Our target is a tetratricopeptide repeat (TPR) protein from Allocatelliglobosispora scoriae. The site lies mostly on helices, where leucines and small residues sit among charged and polar side chains, with loops supplying the rest.

Here is the target: MLQDLGRAGEAEPLLRRALAINEQVHGPGHPDIAIRLSNLALVLRDLGRAADAEPLLGRALAINEQVHGPDHPAVAISLGNLATVLYDLGRYGEAEPLLGRVEDIRRRGKAS

And here is our starting binder, a 112-residue nanobody: EVQLVESGGGLVQAGGSLRLSCVASGIISSLKFAAWYRQPPGNERDWVATIYRDYINYADSVKGRFTVSRDNAKNTLYLQMNSLEPEDTATYYCWDTFRGIWGQGTLVTVSS

Predicted starting complex, target first:
């Protein structure tokens, strides 16, 4: 991980370039793209740019739902990431249902 | 209370077209993050298409034939289905990603 905001700022353009190449090679719905979107979003959040991170985490959530179904543990991780960014943005009414879904998915996993 | 209501299903001949609608009642978070799924008779629910912001993606089996769109003013998600095949026969469900809720479904039957 970059140690400061300067290092995060240096990482962003590289991560965007890698994401764009990956989308061209694999298409926009490939599971590897969800990972790259989440990594870029973490960098943007560290830079105080939650508004830029939000659409990336939404896309990662969409891909994980498409690939794994809406109740898979990977979806719970993506829901939590998006909710955290929505809280940073003061969008509490949108974040709260996502956290409800996280708890529902985790509860089902524990019952098994 | 949030409800999703699908409509537009019916019986259609192979090669025909249908347009499905999904209307969300009652809240600020319209169907901006939404998907279509379908459940063929005797089978599990399969992903069809997702829309979130400028991200739109389709299952391979429907690419080029199906188009998802939305009207934010009407809280309505659409699925335009062209060149229908008997294998498209299913109950089609709308999915609201933020709330984790399904609609009631609308049956599409494609006869040969």
């Amino acid at each position: 991980m970059l140690q400061d905001l300067g290092r995060a700022g240096e990482a962003e353009p590289l991560l965007r370039r890698a994401l764009a190449i990956n989308e061209q090679v694999h298409g926009p719905g490939h599971p590897d793209i969800a990972i790259r979107l989440s990594n870029l979003a973490l960098v943007l959040r560290d830079l105080g740019r939650a508004a830029d991170a939000e659409p990336l985490l939404g896309r990662a959530l969409a891909i994980n739902e498409q690939v794994h179904g809406p109740d898979h543990p990977a979806v719970a991780i993506s829901l939590g990431n998006l909710a955290t960014v929505l809280y940073d943005l003061g969008r509490y009414g949108e974040a709260e249902p996502l956290l409800g879904r996280v708890e529902d998915i985790r509860r089902r996993g524990k019952a098994s | 209370e949030v409800q999703l209501v699908e409509s537009g299903g019916g019986l259609v001949q192979a090669g025909g077209s249908l347009r499905l609608s999904c209307v969300a009642s009652g809240i600020i978070s319209s169907l901006k993050f939404a998907a279509w799924y379908r459940q063929p008779p005797g089978n599990e629910r399969d992903w069809v298409a997702t829309i979130y912001r400028d991200y739109i993606n389709y299952a391979d089996s429907v690419k080029g034939r199906f188009t998802v769109s939305r009207d934010n003013a009407k809280n309505t998600l659409y699925l335009q289905m062209n060149s229908l095949e008997p294998e498209d026969t299913a109950t089609y469900y709308c999915w609201d990603t933020f709330r984790g809720i399904w609609g009631q479904g609308t049956l599409v039957t494609v006869s040969s």

Numbering runs sequentially along each chain, without an antibody scheme. Every structure and outcome we discuss is a computed prediction, not a measurement. Each variant is made from, and compared with, the best so far, which we call the working design.

## Variant 1: CDR2 and position 98

We begin with Y52L, R53E, Y55A and F98I. Binder Y52 hydrogen-bonds to target E54, and R53 forms a salt bridge with it. Y55 lies against target P28, R59, A62 and Q66, and F98 against target L98.

This variant is predicted to bind far worse. It has no reliable pose, but removing a hydrogen bond to E54 while putting a negative charge nearby is plausibly costly.

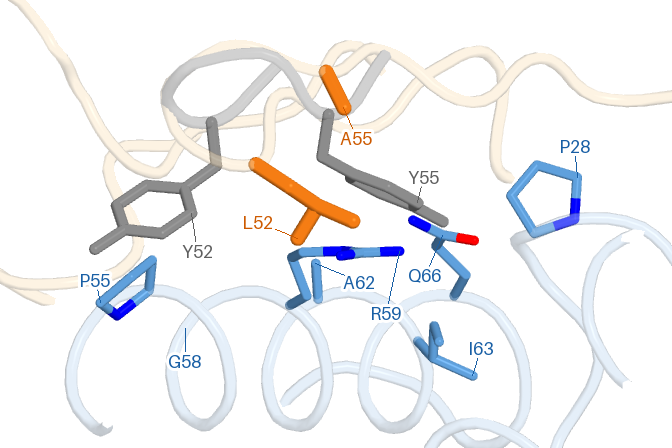
Y52L and Y55A overlaid on the earlier pose near target P55, R59 and Q66, with old side chains gray, new ones orange and target residues blue. Throughout, dashed lines are the polar contacts of just the one model drawn; the description keeps to bonds found in a majority of the models.

## Variant 2: positions 33 and 100

Next come F33Y and G100V. Binder F33 covers target G58, L61 and A62, while G100 grazes target R101.

The pair yields a binder expected to grip far less firmly. Its placement is uncertain. Perhaps the nonpolar patch disfavors a hydroxyl, or valine strains CDR3.

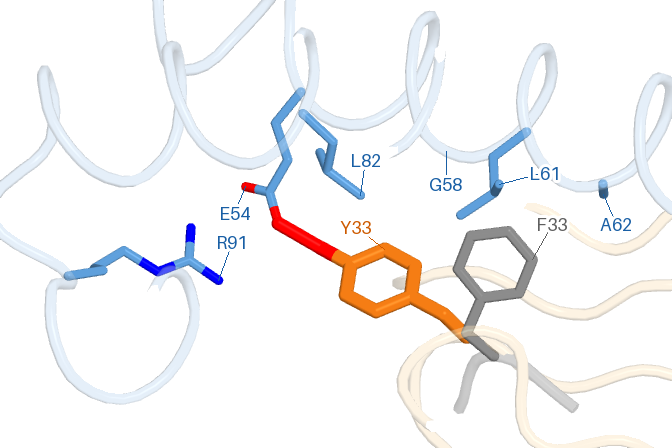
F33Y beside target G58, L61 and A62.

## Variant 3: positions 95 and 100

Now take W95R and G100N. Binder W95 hydrogen-bonds to target E65 and rests against P70 and R101, the arginine that G100 brushes.

These changes may render the binder far less potent, by prediction. No clear pose emerges. An arginine would lose the broad ring and could repel target R101.

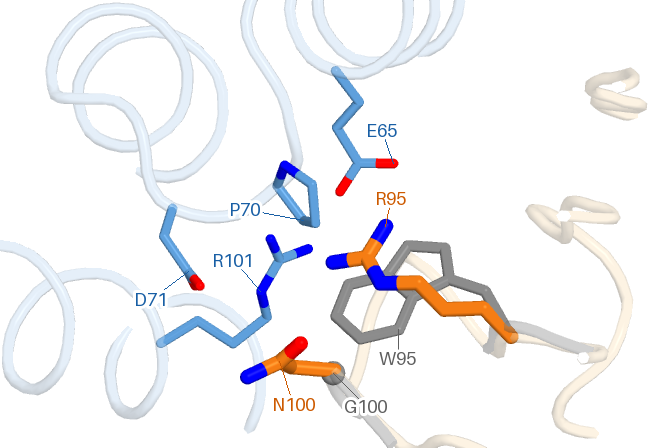
W95R and G100N on the earlier pose, near target E65, P70 and R101.

## Variant 4: positions 33 and 52

F33S and Y52V shrink two aromatics. Binder F33 sits on the patch around target L61, and Y52 meets target E54, P55 and G58.

The changes seem to hurt predicted binding badly. We have no dependable new contacts, but both replacements probably leave the helix poorly covered.

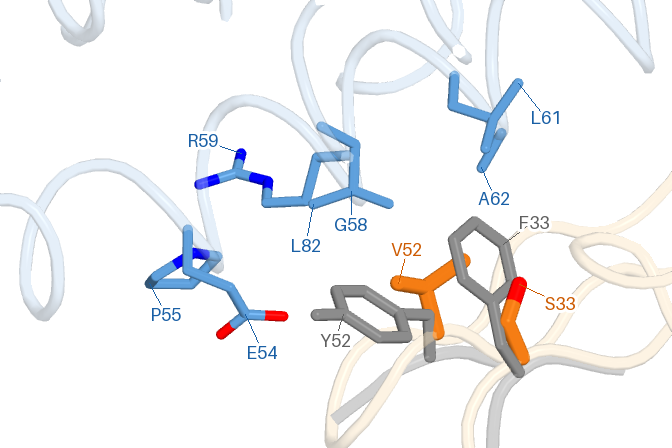
Y52V and F33S on the earlier pose, near target E54, G58 and L61.

## Variant 5: across CDR2 and CDR3

Here we have T50N, R53V, N57Y and F98R. Binder T50 hydrogen-bonds to target Q66, R53 pairs with target E54, N57 skims target G29 and Q66, and F98 touches target L98.

Of the two, the better predicted binder is the working design, by far. The variant cannot be placed reliably. A charge against the target's leucine is one suspect among several.

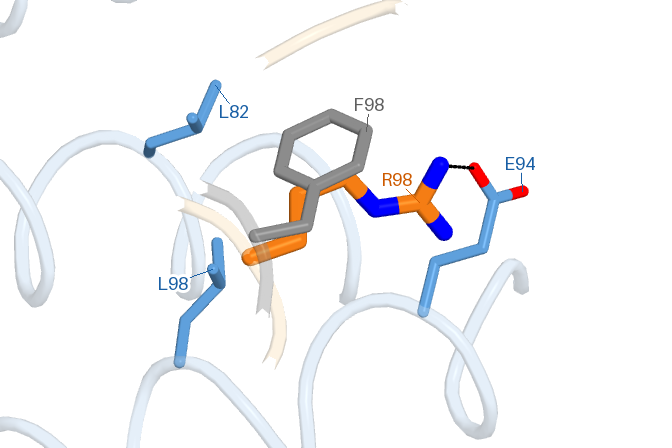
F98R beside target L82, E94 and L98.

## Variant 6: both arginines and nearby residues

Consider R53Y, N57E, F98L and R99H. Binder R53 and F98 engage target E54 and L98, respectively. N57 lightly touches target G29 and Q66, as R99 does target P97 and R101.

This variant is predicted to bind much worse, and its pose is unresolved. Losing two arginines and gaining a glutamate may suit this glutamate-bearing site poorly.

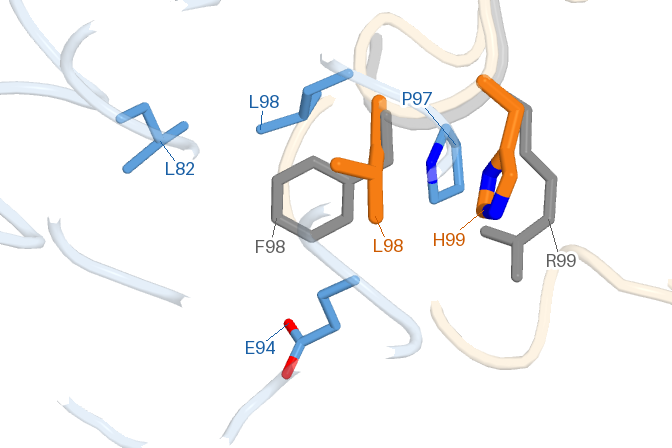
F98L and R99H on the earlier pose, near target E94, P97 and L98.

## Variant 7: positions 32 and 97

Now we try K32I and T97L. Binder K32 has no lasting contact. T97 touches target L61, hydrogen-bonds to E65 and makes a backbone hydrogen bond with R101.

The pair yields a binder modelled to grip far less firmly. With no trustworthy pose, we can only infer that leucine is too bulky at 97 or that the hydroxyl is missed.

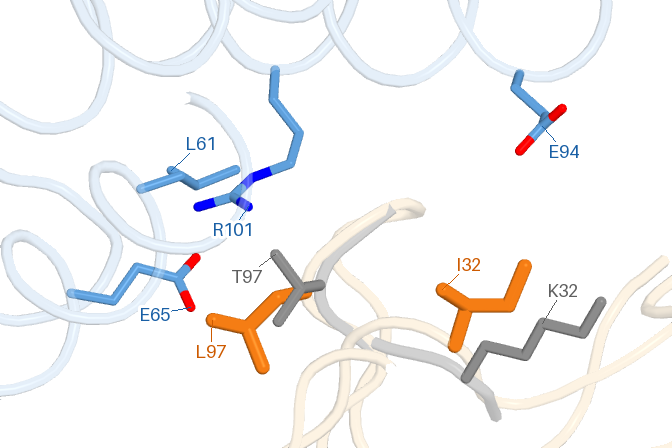
T97L and K32I on the earlier pose, near target L61, E65 and E94.

## Variant 8: within CDR1

Next are S30G and F33M. Binder S30 makes no steady contact, while F33 lies over target G58, L61 and A62.

These changes may render the binder far more potent, by prediction, and both enter the working design. M33 covers the same patch, while binder K32 now reaches target E94 and F98 adds target L82. Flexible, nonpolar methionine may let the binder settle closer, though glycine could also help by freeing the loop.

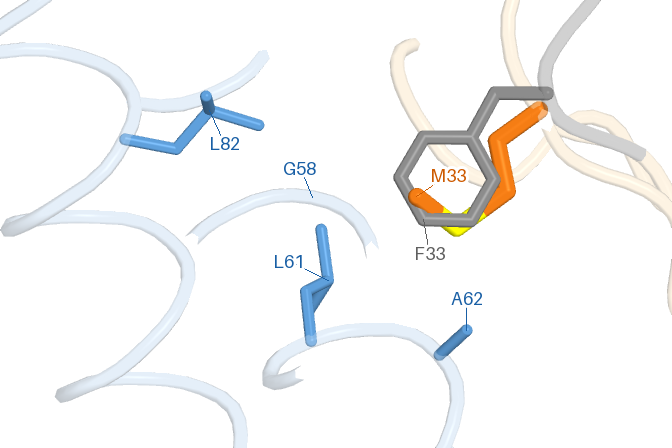
F33M beside target G58, L61, A62 and L82.

## Variant 9: the CDR2 tyrosines

We turn to Y52R and Y55H. Binder Y52 hydrogen-bonds to target E54 and covers P55 and G58. Y55 hydrogen-bonds to target Q66 and leans on R59 and A62.

Between this variant and the working design, prediction strongly prefers the working design. No convincing pose remains, perhaps because neither replacement reproduces tyrosine's shape and reach.

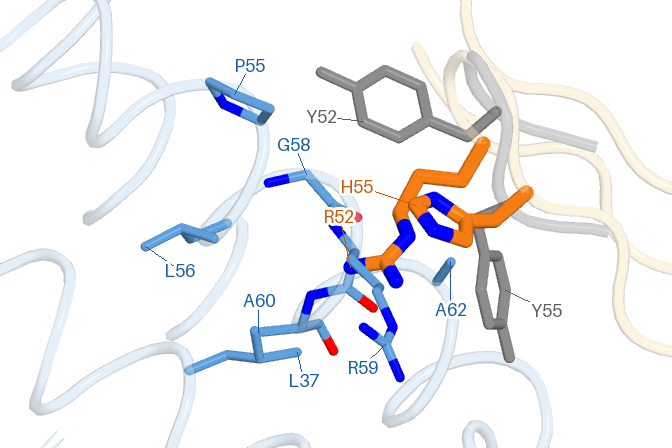
Y52R and Y55H on the earlier pose, near target P55, G58, R59 and A62.

## Variant 10: positions 95 and 97

W95L and T97Y alter two binder residues that both hydrogen-bond to target E65 and contact R101.

The changes seem to hurt greatly in the prediction, leaving no reliable pose. Leucine's side chain cannot donate a hydrogen bond, and tyrosine probably holds its hydroxyl too far out to replace threonine's.

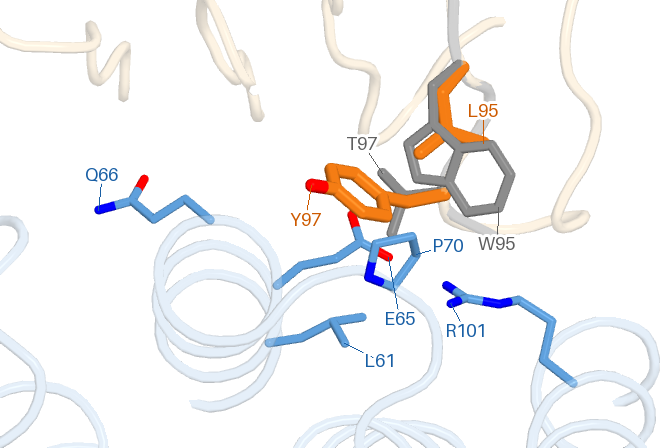
T97Y and W95L on the earlier pose, near target E65, P70 and R101.

## Variant 11: position 52 with CDR3

Now come Y52E, F98Y, R99G and G100S. Binder Y52 bonds to target E54, F98 meets target L82 and L98, R99 rests on target P97, and G100 grazes target R101.

This variant is predicted to bind far worse. Its contacts are uncertain. Repulsion between the new glutamate and target E54 is plausible, though the CDR3 changes may contribute.

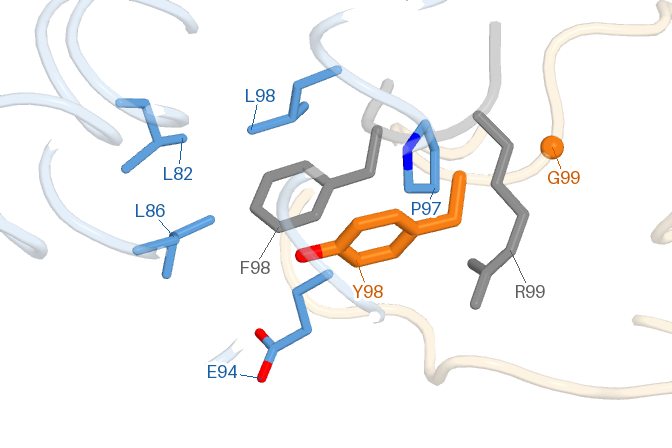
F98Y and R99G on the earlier pose, near target L82, P97 and L98.

## Variant 12: position 28 with CDR2

Take I28D, R53G, I56K and N57L. Binder I28 and I56 have no stable contacts. R53 pairs with target E54 but also sits near the positive R91, and N57 hydrogen-bonds to target Q66.

The set yields a binder predicted to grip more firmly, so all four join the working design. L57 nestles against target G29, I63 and Q66, while the other new residues make no steady contact. Binder Y52 shifts its packing from target P55 to E54, and Y55 loses target A62 and its bond to Q66. New nonpolar contact and relief from charge repulsion may outweigh the lost bonds, but we cannot separate their effects.

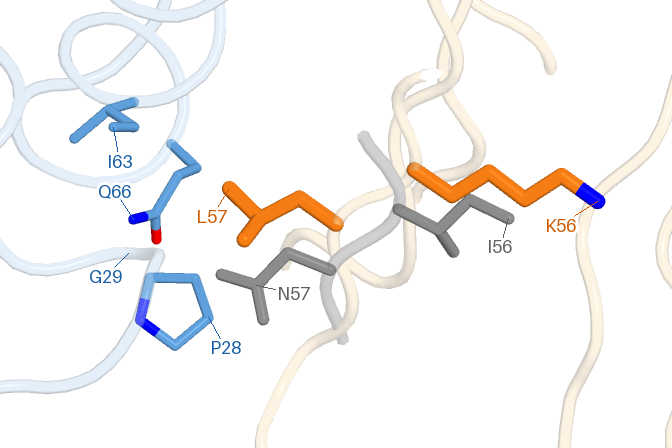
N57L and I56K beside target G29, I63 and Q66.

## Variant 13: positions 98 and 100

Here are F98Y and G100N. Binder F98 now contacts target L82, E94 and L98, while G100 only brushes target R101.

The pair may render the binder far less potent, as computed. Y98 keeps the leucines but loses E94, and N100 presses on R101. Binder W95 loses its hydrogen bond to target E65, and CDR2 contacts shift, with L57 leaving target G29. A side chain at 100 may be nudging the binder out of position.

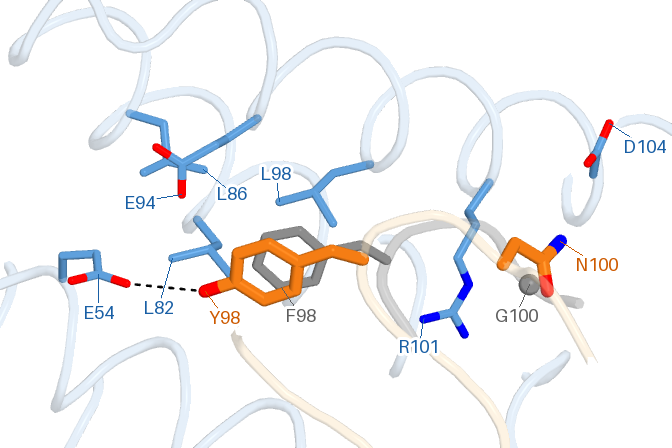
F98Y and G100N beside target L82, L98 and R101.

## Variant 14: positions 50 and 98

Now F98Y comes with T50V. Binder T50 just reaches target A62, and F98 again starts against target L82, E94 and L98.

Of the two designs, neither is the clearly better predicted binder, so the working design stays. V50 rests on A62 and Y98 retains the leucines, but other contacts slip, including binder T97's bond to target E65. Tyrosine thus looks tolerable at 98, which points toward G100N in the previous variant, unless valine is compensating here.

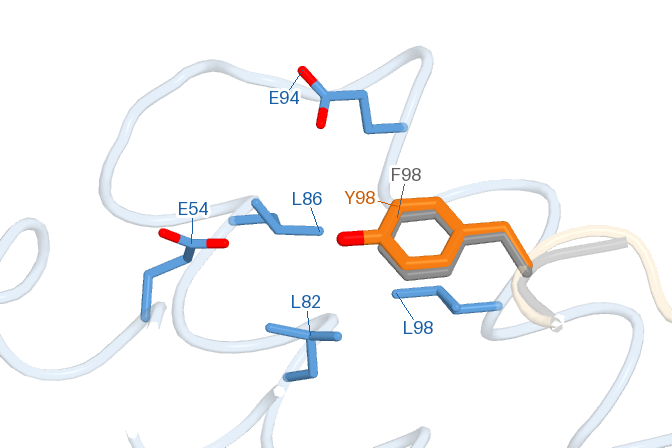
F98Y beside target L82, E94 and L98.

## Variant 15: positions 52 and 55

Next we have Y52L and Y55K. Binder Y52 bonds to target E54 and lies over G58, while Y55 leans on target R59.

The changes seem to hurt predicted binding severely. The pose is undetermined, but leucine cannot keep that hydrogen bond, and lysine may repel R59.

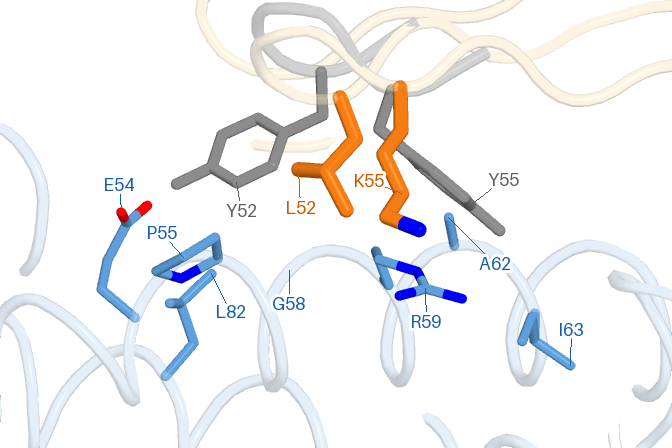
Y52L and Y55K on the earlier pose, near target E54, G58 and R59.

## Variant 16: three aromatics and a threonine

Consider Y52R, Y55L, T97E and F98H. The binder's tyrosines cover target E54, G58 and R59, T97 bonds to target E65, and F98 meets target L82, E94 and L98.

Of the two, the working design is by far the better predicted binder. The variant finds no dependable pose. Lost aromatic packing and a glutamate facing E65 could both contribute.

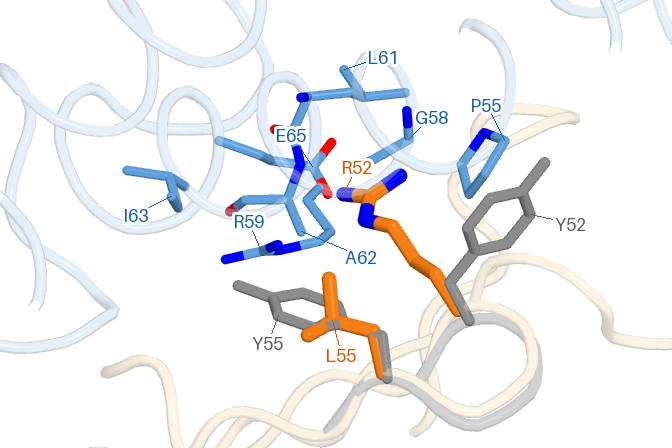
Y52R and Y55L on the earlier pose, near target G58, R59 and A62.

## What this target wants

The best design overall is variant 12, carrying I28D, S30G, F33M, R53G, I56K and N57L. It has a confidently modelled interface and is predicted to bind far better than the start.

Here is its sequence: EVQLVESGGGLVQAGGSLRLSCVASGIDSGLKMAAWYRQPPGNERDWVATIYGDYKLYADSVKGRFTVSRDNAKNTLYLQMNSLEPEDTATYYCWDTFRGIWGQGTLVTVSS

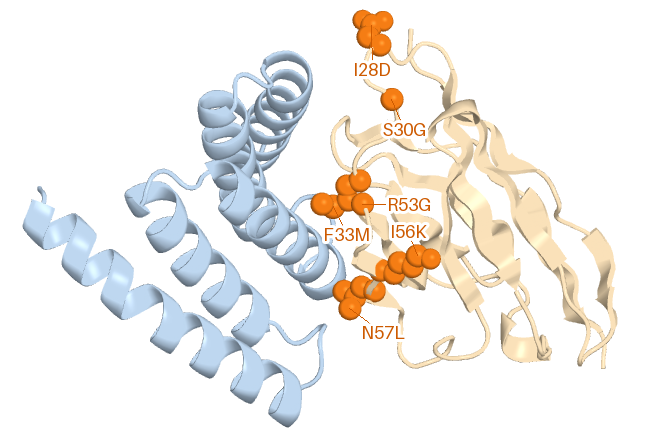
The whole final complex, target pale blue and binder pale orange, with side chains that differ from the start as orange spheres.

The predictions favor nonpolar side chains fitted to the target's helices: methionine at binder 33 over target G58, L61 and A62, and leucine at 57 against target G29, I63 and Q66. Each arrives with other changes, so neither earns sole credit. At binder 98, they favor an aromatic ring against target L82 and L98.

They also favor keeping uncharged hydrogen-bond donors facing the target's glutamates: binder Y52 for E54, and W95 and T97 for E65, with that pair also engaging target R101. Around them, binder K32, W47, Y55 and R99 rest on target E94, Q66, R59 and P97, respectively. The salt bridge from binder 53 appears dispensable in this setting.

What they disfavor, always in combinations, is replacing binder Y52, Y55, W95 or T97, putting a hydroxyl-bearing residue at 33 or a charge at 98, or giving G100 a side chain. For this target, the predictions favor building nonpolar contact around those hydrogen bonds while keeping like charges apart.